Mutating a nanobody against a Helcococcus phosphoesterase

The target is a phosphoesterase from Helcococcus, possibly a single domain of it: MKILVLSDTHGNNNPFIRQLKNHEDAELIIHLGDMVEDAKEIQKYAPCMVKVVRGNNDYYSDNTQWHELIRVKGHKILLTHGHLEGVSYGIDKLVQKAKQSDVEMVMYGHTHRYDYREVDGITVLNPGSAGYDRGGEYESFVILNVTEEKIDVERVKL

The starting nanobody, numbered sequentially rather than by an antibody scheme, is: QVQLQESGGGSVQAGGSLTLSCAASGYPFSKLTMGWFRQAPGKENEGVAAITASDGSTTYADSVKGRFTISRDNAKDTVYLRMNSLKPEDTAIYYCASNSLSESSFEVWFYWGQGTQVTVSS

Folding the sequences together gives this model.
């Protein structure tokens, strides 16, 4: 199962939208917040459902949540923007929330920095910012290729 | 975004009947595959029934076949679980769930409701 994951577009949607022609086989798109309106715009061009969680700049909450759980091929994944977990100061609270939610993976945004690591048996992923990178690298999104056995992560430069 | 709201939970004696409802909003209901899950105290969440968007095909857990019926009303954006011949082991929190895929299985679900309690007394 192919999933696209992006975050922190901040109105700069066009680089990601141009990529969608290369990913018509995507079965889910996940936007990790900042901004919900960007996910609504992306939905107009998406080949599949766009799921969004609210970021710290998302004051309009119609039909959106701060945290979401998904199940994919037996994998449990927590979705959050990460601002409520204080991810700017470290991922300790994020990892604690993932453990409390009994997930194998948590995906977050907010920092505008790519992150992919394992902490205490939890996979932690930030796709980076699709709008503006703060990591001194490049804007990006992530492809998840999910099987019953594993979740493969591929970072894609925008 | 999909929002799911369950209703119709409550207490019933063994052998009784109960019908659960789930109203969906925020996405075209005709494109949603809908399902029911349950979690009993101290047990894993398990699939109960699912119904596809595409052709209304249904899947049931073996434990509920012949007793439970899933149905959908696309005019009301609502899915139902009619539960007959209820047993104490059917006691659980029942969750509505959805995805946008064309097949019913218990493996892939993008949205979850808040849950509604069903209690079956002996």
């Amino acid at each position: 199962m192919k999933i696209l994951v992006l975050s922190d577009t901040h109105g700069n949607n066009n680089p990601f939208i141009r990529q969608l022609k290369n990913h018509e086989d995507a079965e889910l798109i996940i936007h990790l917040g900042d901004m919900v309106e960007d996910a609504k715009e992306i939905q107009k061009y998406a080949p599949c459902m766009v799921k969004v969680v609210r970021g710290n700049n998302d004051y309009y909450s119609d039909n959106t949540q701060w945290h979401e759980l998904i199940r994919v091929k037996g994998h449990k994944i927590l979705l959050t923007h990460g601002h409520l977990e204080g991810v700017s100061y470290g991922i300790d609270k994020l990892v604690q929330k993932a453990k409390q939610s009994d997930v194998e993976m948590v995906m977050y945004g907010h920092t505008h920095r790519y992150d992919y690591r394992e902490v205490d048996g939890i996979t932690v992923l930030n796709p980076g910012s699709a709008g503006y990178d703060r990591g001194g690298e490049y804007e990006s999104f992530v492809i998840l290729n999910v099987t019953e056995e594993k979740i493969d992560v591929e970072r894609v430069k925008l | 975004q999909v929002q799911l709201q369950e209703s119709g939970g409550g207490s019933v004696q063994a052998g009784g009947s109960l019908t659960l409802s789930c109203a969906a909003s925020g996405y075209p209901f005709s494109k949603l595959t809908m399902g029911w899950f349950r979690q009993a105290p101290g047990k894993e969440n398990e699939g109960v029934a699912a119904i596809t968007a595409s052709d209304g095909s249904t899947t049931y857990a073996d434990s509920v076949k012949g007793r439970f019926t899933i149905s959908r009303d696309n005019a009301k954006d609502t899915v139902y679980l009619r539960m007959n011949s209820l047993k104490p082991e059917d006691t659980a929190i029942y969750y509505c769930a959805s995805n946008s895929l064309s097949e019913s299985s218990f493996e892939v679900w993008f949205y979850w409701g808040q849950g509604t309690q069903v209690t079956v007394s002996s």

None of these binders has been made or tested, so every structure and binding effect is a prediction.

The first trial mutates Tyr111 to Asp in the binder's CDR3, where the tyrosine lies against the target's Met49 and Lys51. Computed binding goes up. The aspartate gives up the Met49 contact but forms a salt bridge with Lys51, suggesting that a short, polar partner suits this lysine better than an aromatic ring does. The Asp111 variant becomes the parent sequence.

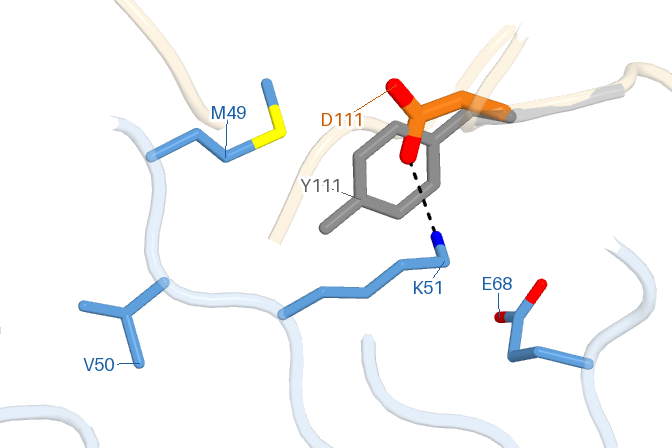
Tyr111 to Asp near Met49 and Lys51, with the old side chain in gray, the new one in orange and target residues in blue. In every panel, a dashed line is a polar contact in that particular model; the discussion ignores those that don't recur across predictions.

The next trial changes Val108 to Leu, also in CDR3. The valine rests against the target's Met1. This mutation is predicted to be very harmful. The variant has no reliable modelled pose, so its contacts cannot be read, though the longer side chain may simply not fit. Valine stays.

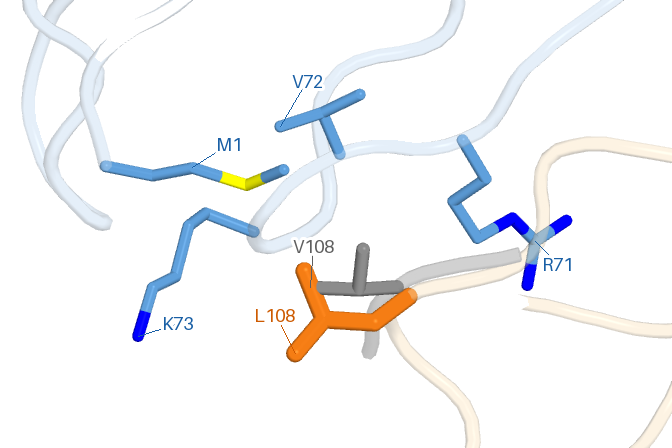
Val108 to Leu, with the target's Met1, Val72 and Lys73.

At the same position beside Met1, the binder's Val108 is now mutated to Thr. Computed binding rises sharply. Threonine keeps the Met1 contact, adds one with the target's Val72 and hydrogen bonds to the backbone of Lys73. Next door, the binder's Glu107 gains contact with Lys73 and a backbone hydrogen bond with the target's Gly74. Threonine has nearly the shape of valine, with a hydroxyl replacing a methyl, so it probably preserves the fit while anchoring the loop. The parent sequence now carries Thr108 and Asp111.

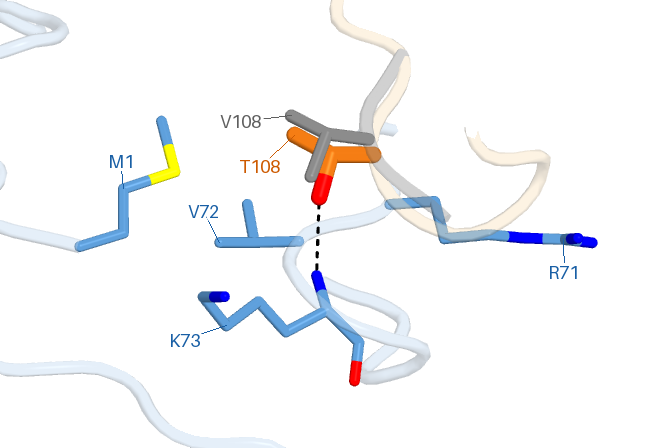
Val108 to Thr, with the target's Met1, Val72 and Lys73.

Asp111 to Arg reverses the charge of the binder residue paired with the target's Lys51. The variant underperforms badly in silico and is dropped. Arginine finds its own salt bridge with the target's Glu68, but the pose shifts, and the binder's Gln1 loses its hydrogen bond to the Val50 backbone and its contacts with Lys51 and Val52. A long, positive side chain is probably unwelcome beside the lysine, and a new salt bridge need not repay what it disturbs.

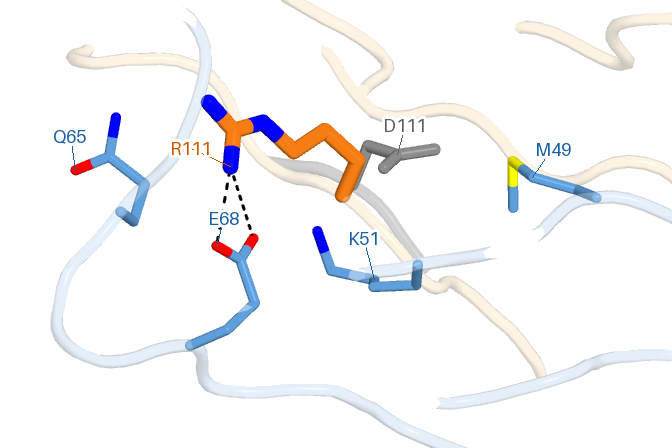
Asp111 to Arg, with the target's Lys51 and Glu68.

Phe110 to Leu alters a CDR3 residue whose ring sits against the target's Met1 and Leu28 while its backbone hydrogen bonds to Lys51. Computed binding falls steeply. Leucine retains the hydrogen bond and the Leu28 contact but no longer reaches Met1. Being hydrophobic is apparently not enough here, and the parent sequence keeps its phenylalanine.

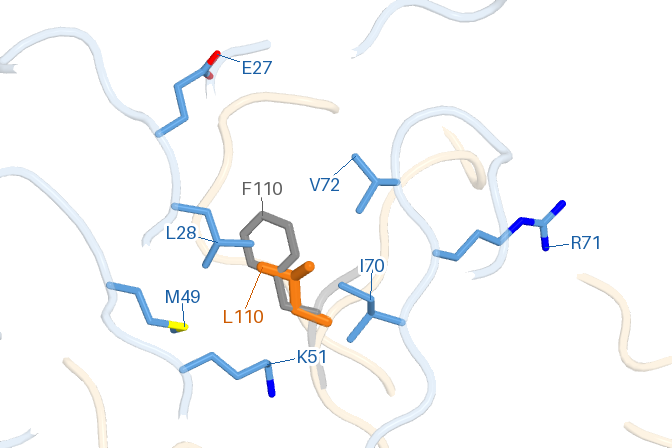
Phe110 to Leu, with the target's Leu28, Met49 and Lys51.

Asp111 to Val puts a small nonpolar side chain in place of the binder's salt bridge partner for Lys51. The change is predicted to be harmful and is not kept. Valine only grazes the target's Met49 and Lys51. The binder's Val2 gains contact with Met49, but Gln1 loses its hold on Val50 and Lys51. The likely problem is that valine offers the lysine no polar group.

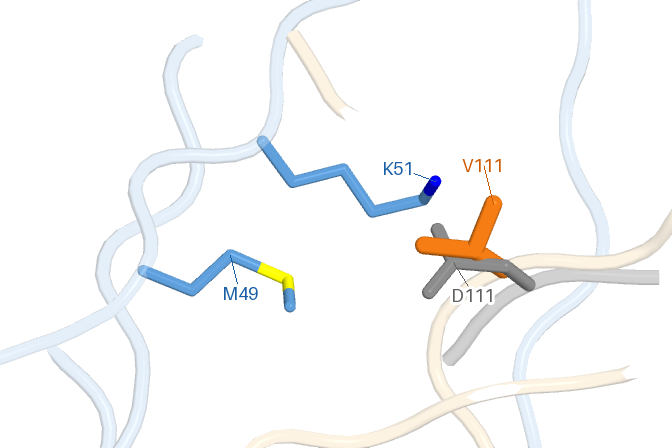
Asp111 to Val, with the target's Met49 and Lys51.

The following trial mutates the binder's Phe110 to Thr, removing the ring that touches Met1 and Leu28. This variant falls far behind the parent sequence in silico. Only the backbone hydrogen bond to the target's Lys51 remains. Together with the leucine result, this suggests that the position needs a large hydrophobic surface to span both nonpolar residues.

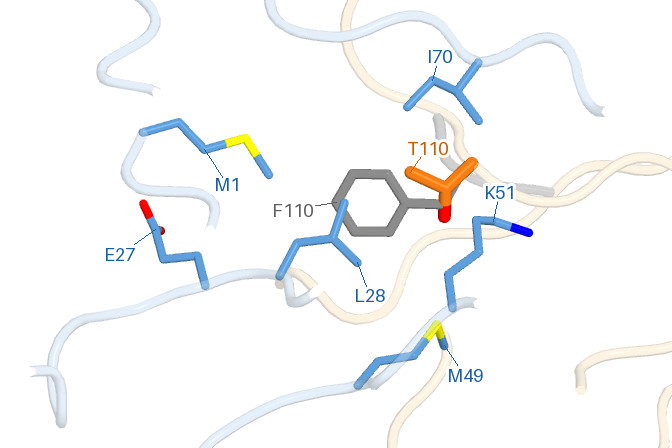
Phe110 to Thr, with the target's Met1, Leu28 and Lys51.

Ser100 to Ile enlarges a CDR3 residue that touches the target's Met49. Computed binding goes down a long way, so serine stays. Isoleucine still touches Met49, but the binder's neighboring Leu101 loses its contacts with the target's Met1 and Glu27. The added bulk may lever this part of the loop away from the surface.

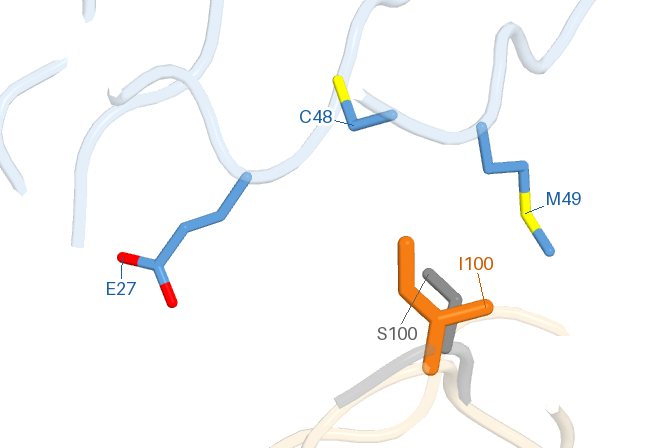
Ser100 to Ile, with the target's Glu27 and Met49.

Asp111 to Trp trades the binder's Lys51 salt bridge partner for the largest aromatic side chain. The mutation is predicted to be strongly harmful and is discarded. Tryptophan lies against the target's Met49 and Lys51, much as the original tyrosine did. Covering these residues seems to be worth less than pairing with the lysine's amino group.

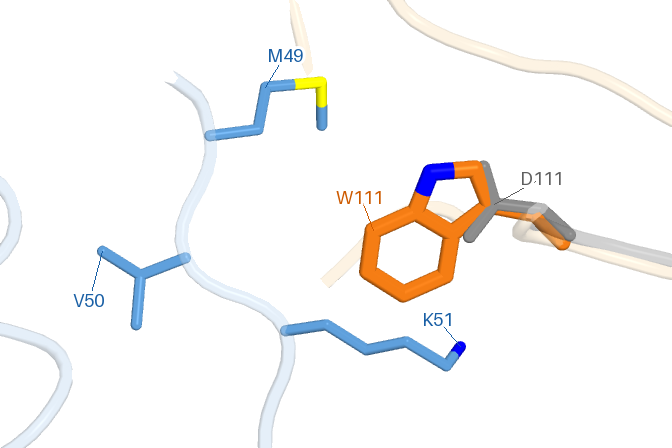
Asp111 to Trp, with the target's Met49 and Lys51.

In the binder's CDR1, Leu32 to Ile reshapes a side chain that just brushes the target's Met49. The variant underperforms in silico, and leucine is retained. Isoleucine makes no lasting contact with the target. The binder's Val2 gains contact with Met49 and Tyr27 hydrogen bonds to that residue's backbone, while Gln1 loses its links to Val50 and Val52. Moving the side chain's branch point may rearrange nearby parts of the binder at a net cost.

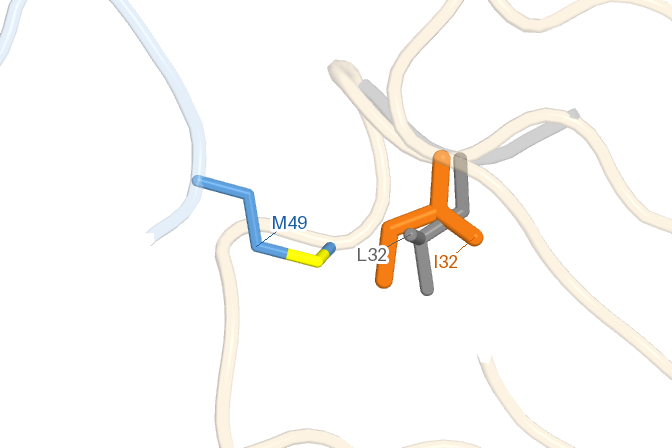
Leu32 to Ile, with the target's Met49.

Ser100 to Phe places a ring where the binder's serine meets Met49. Computed binding drops heavily, and the mutation is rejected. Phenylalanine touches the target's Glu27, Leu28 and Met49, and the binder's framework Asn45 gains a hydrogen bond to Arg71. However, Leu101 again loses Met1 and Glu27. The ring probably makes its contacts at its neighbor's expense.

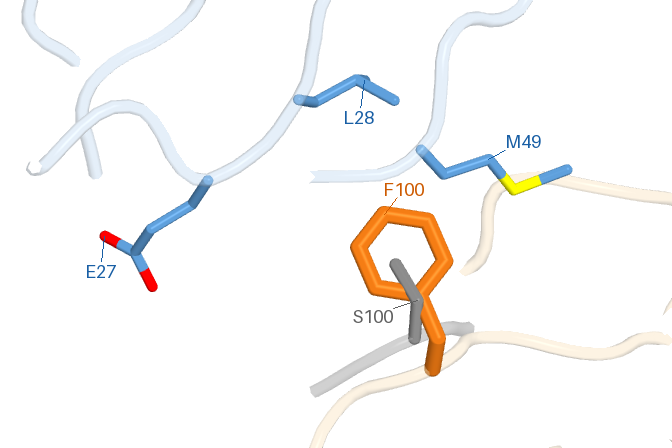
Ser100 to Phe, with the target's Glu27, Leu28 and Met49.

Tyr27 to Phe removes the hydroxyl from a CDR1 ring that leans on the target's Met49. This is predicted to be harmless, with no clear gain. Phenylalanine makes the same contact, which suggests that the ring does the work and the hydroxyl is dispensable. The parent sequence keeps Tyr27.

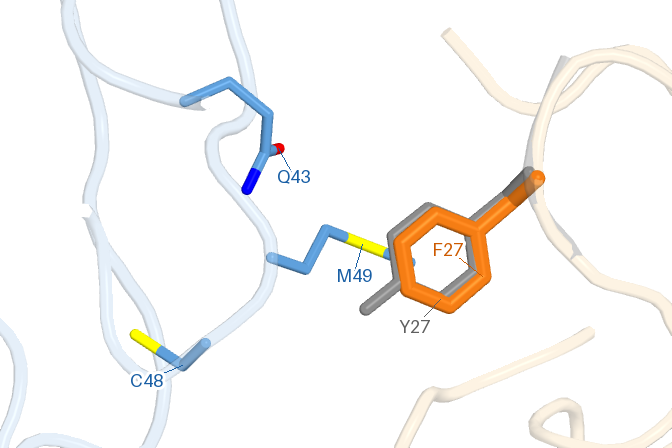
Tyr27 to Phe, with the target's Gln43, Cys48 and Met49.

Asp111 to Ser removes the negative charge that the binder presents to the target's Lys51. Computed binding is essentially unchanged. Serine replaces the salt bridge with a hydrogen bond to the same lysine. A small side chain that can bond to Lys51 therefore appears sufficient, whether or not it is charged. With nothing gained, Asp111 remains.

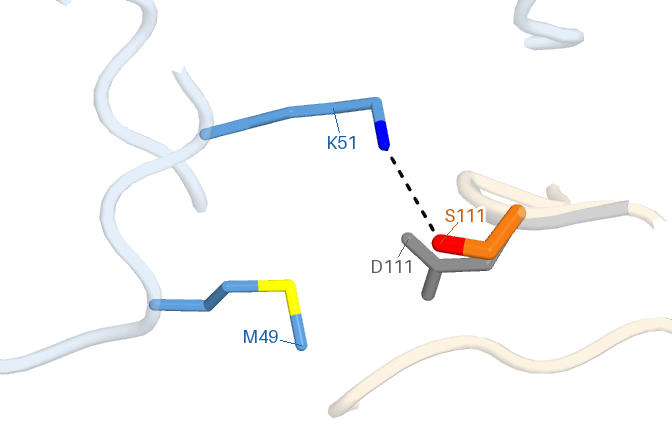
Asp111 to Ser, with the target's Met49 and Lys51.

Ser100 to Thr adds a methyl group to the binder's serine beside Met49. The variant performs about as well as the parent sequence in silico. Threonine keeps the contact with the target's Met49, and Leu101 holds its own contacts. This modest increase in size seems to fit, but brings no advantage, so Ser100 is carried forward.

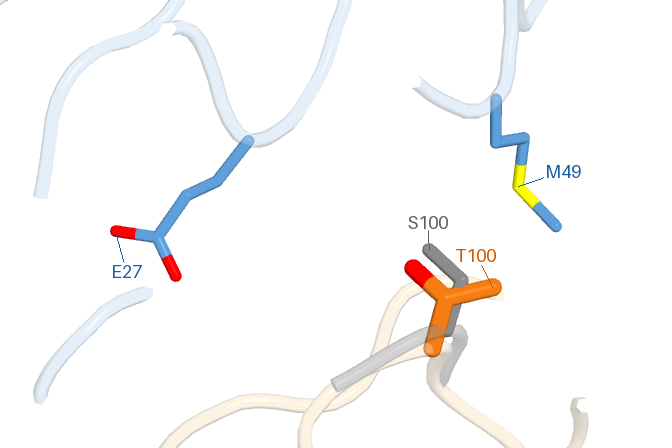
Ser100 to Thr, with the target's Glu27 and Met49.

Ser100 to Arg brings a long, charged side chain to the same spot by the target's Met49. The predicted effect is very harmful, and the parent sequence stands. Arginine touches Met49 but forms no salt bridge with the target's nearby Glu27. The binder's Tyr27 loses Met49 and its Leu101 loses Glu27, which again points to crowding.

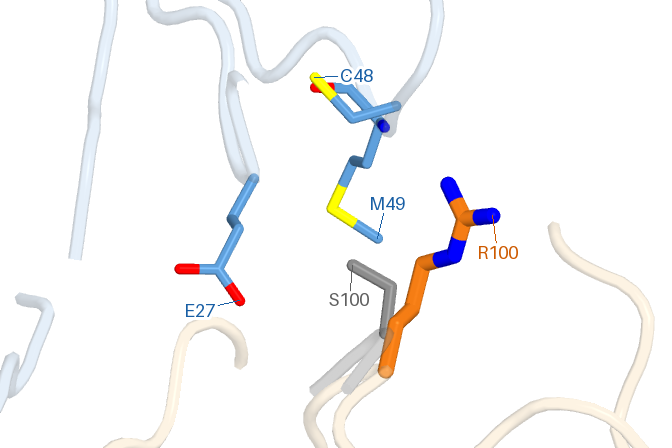
Ser100 to Arg, with the target's Glu27, Cys48 and Met49.

Leu101 to Phe enlarges the CDR3 residue that lies against the target's Met1 and Glu27. Computed binding goes down sharply, so leucine stays. Phenylalanine touches the same residues, and the contacts do not explain the loss. A flat, rigid ring may be a poorer match for the local shape.

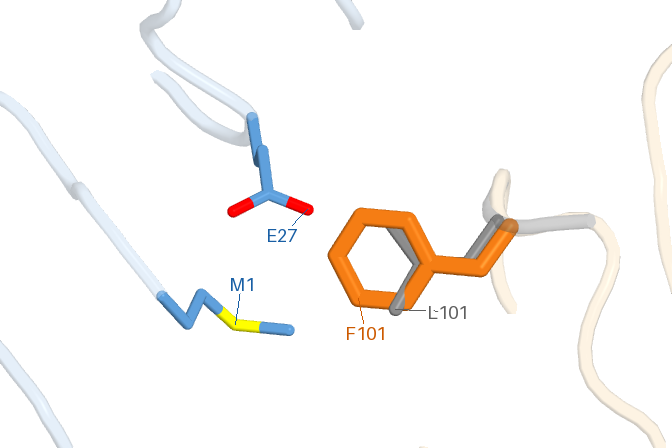
Leu101 to Phe, with the target's Met1 and Glu27.

Ser100 to Gly strips away the binder's side chain next to the target's Met49. The variant greatly underperforms in silico and is set aside. No dependable pose emerges, so any explanation is tentative. Glycine may leave the loop too flexible or remove support that serine and threonine both provide.

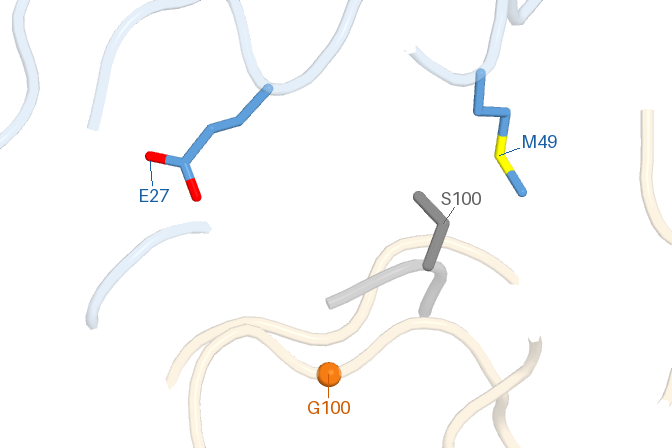
Ser100 to Gly, overlaid on the parent sequence's pose, with the target's Glu27 and Met49.

Phe106 to Tyr adds a hydroxyl to a CDR3 ring that only skims the target's Arg71. The mutation is predicted to be harmful and is not adopted. Tyrosine has no consistent contact with the target. Losing so faint a contact hardly explains the result, and an effect on the loop's own shape is possible.

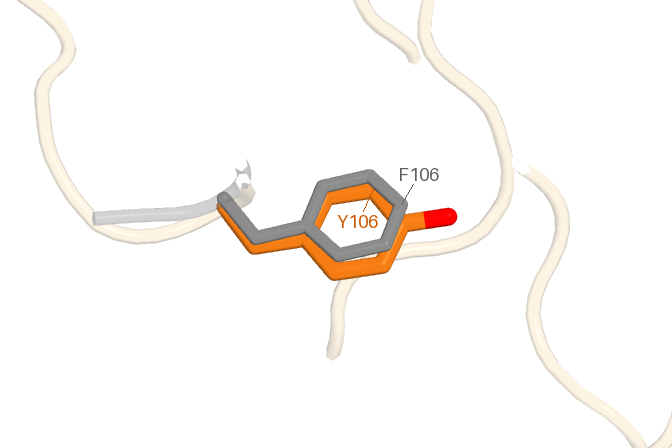
Phe106 to Tyr, with no target residue close enough to be drawn.

The best design overall combines Tyr111 to Asp with Val108 to Thr. It far outperforms the starting nanobody in silico, and its interface is predicted with confidence.

Its sequence is: QVQLQESGGGSVQAGGSLTLSCAASGYPFSKLTMGWFRQAPGKENEGVAAITASDGSTTYADSVKGRFTISRDNAKDTVYLRMNSLKPEDTAIYYCASNSLSESSFETWFDWGQGTQVTVSS

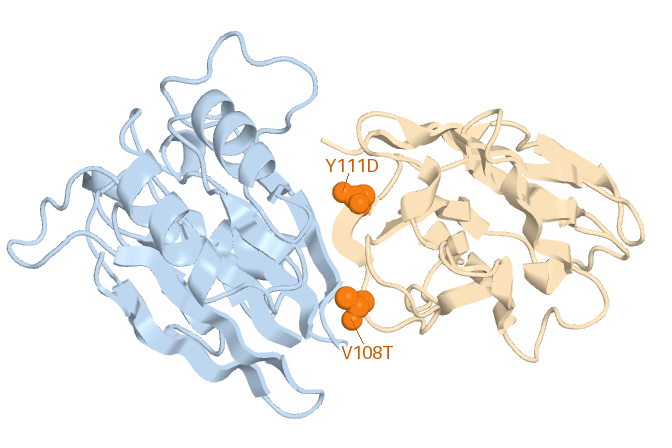
The final complex, with the target in pale blue, the binder in pale orange and the side chains of Thr108 and Asp111 as orange spheres.

For this target, the predictions favor a CDR3 that combines backbone pairing with closely fitted side chains. The binder's Glu107 and Trp109 bond backbone to backbone with the target, the former to Lys73 and Gly74 and the latter to Arg71. Between them, position 108 favors threonine, which fits against Met1 and Val72 and bonds to the Lys73 backbone. Position 110 favors a phenylalanine spanning the target's Met1 and Leu28, and position 101 a leucine against Met1 and Glu27. Position 111 calls for a short polar partner for Lys51, either aspartate or serine. Beside the target's Met49, position 100 takes serine or threonine, and position 27 either tyrosine or phenylalanine. The framework contributes too, with the binder's Gln1 bonding to the backbone of Val50 and Val52 and its Gln3 to Asn63, although neither was mutated.

The predictions argue against leucine at 108, smaller side chains at 110, phenylalanine at 101, bulk or glycine at 100, and positive, aromatic or nonpolar residues at 111. Even the peripheral Leu32 and Phe106 are better left in place than swapped for their close relatives, isoleucine and tyrosine.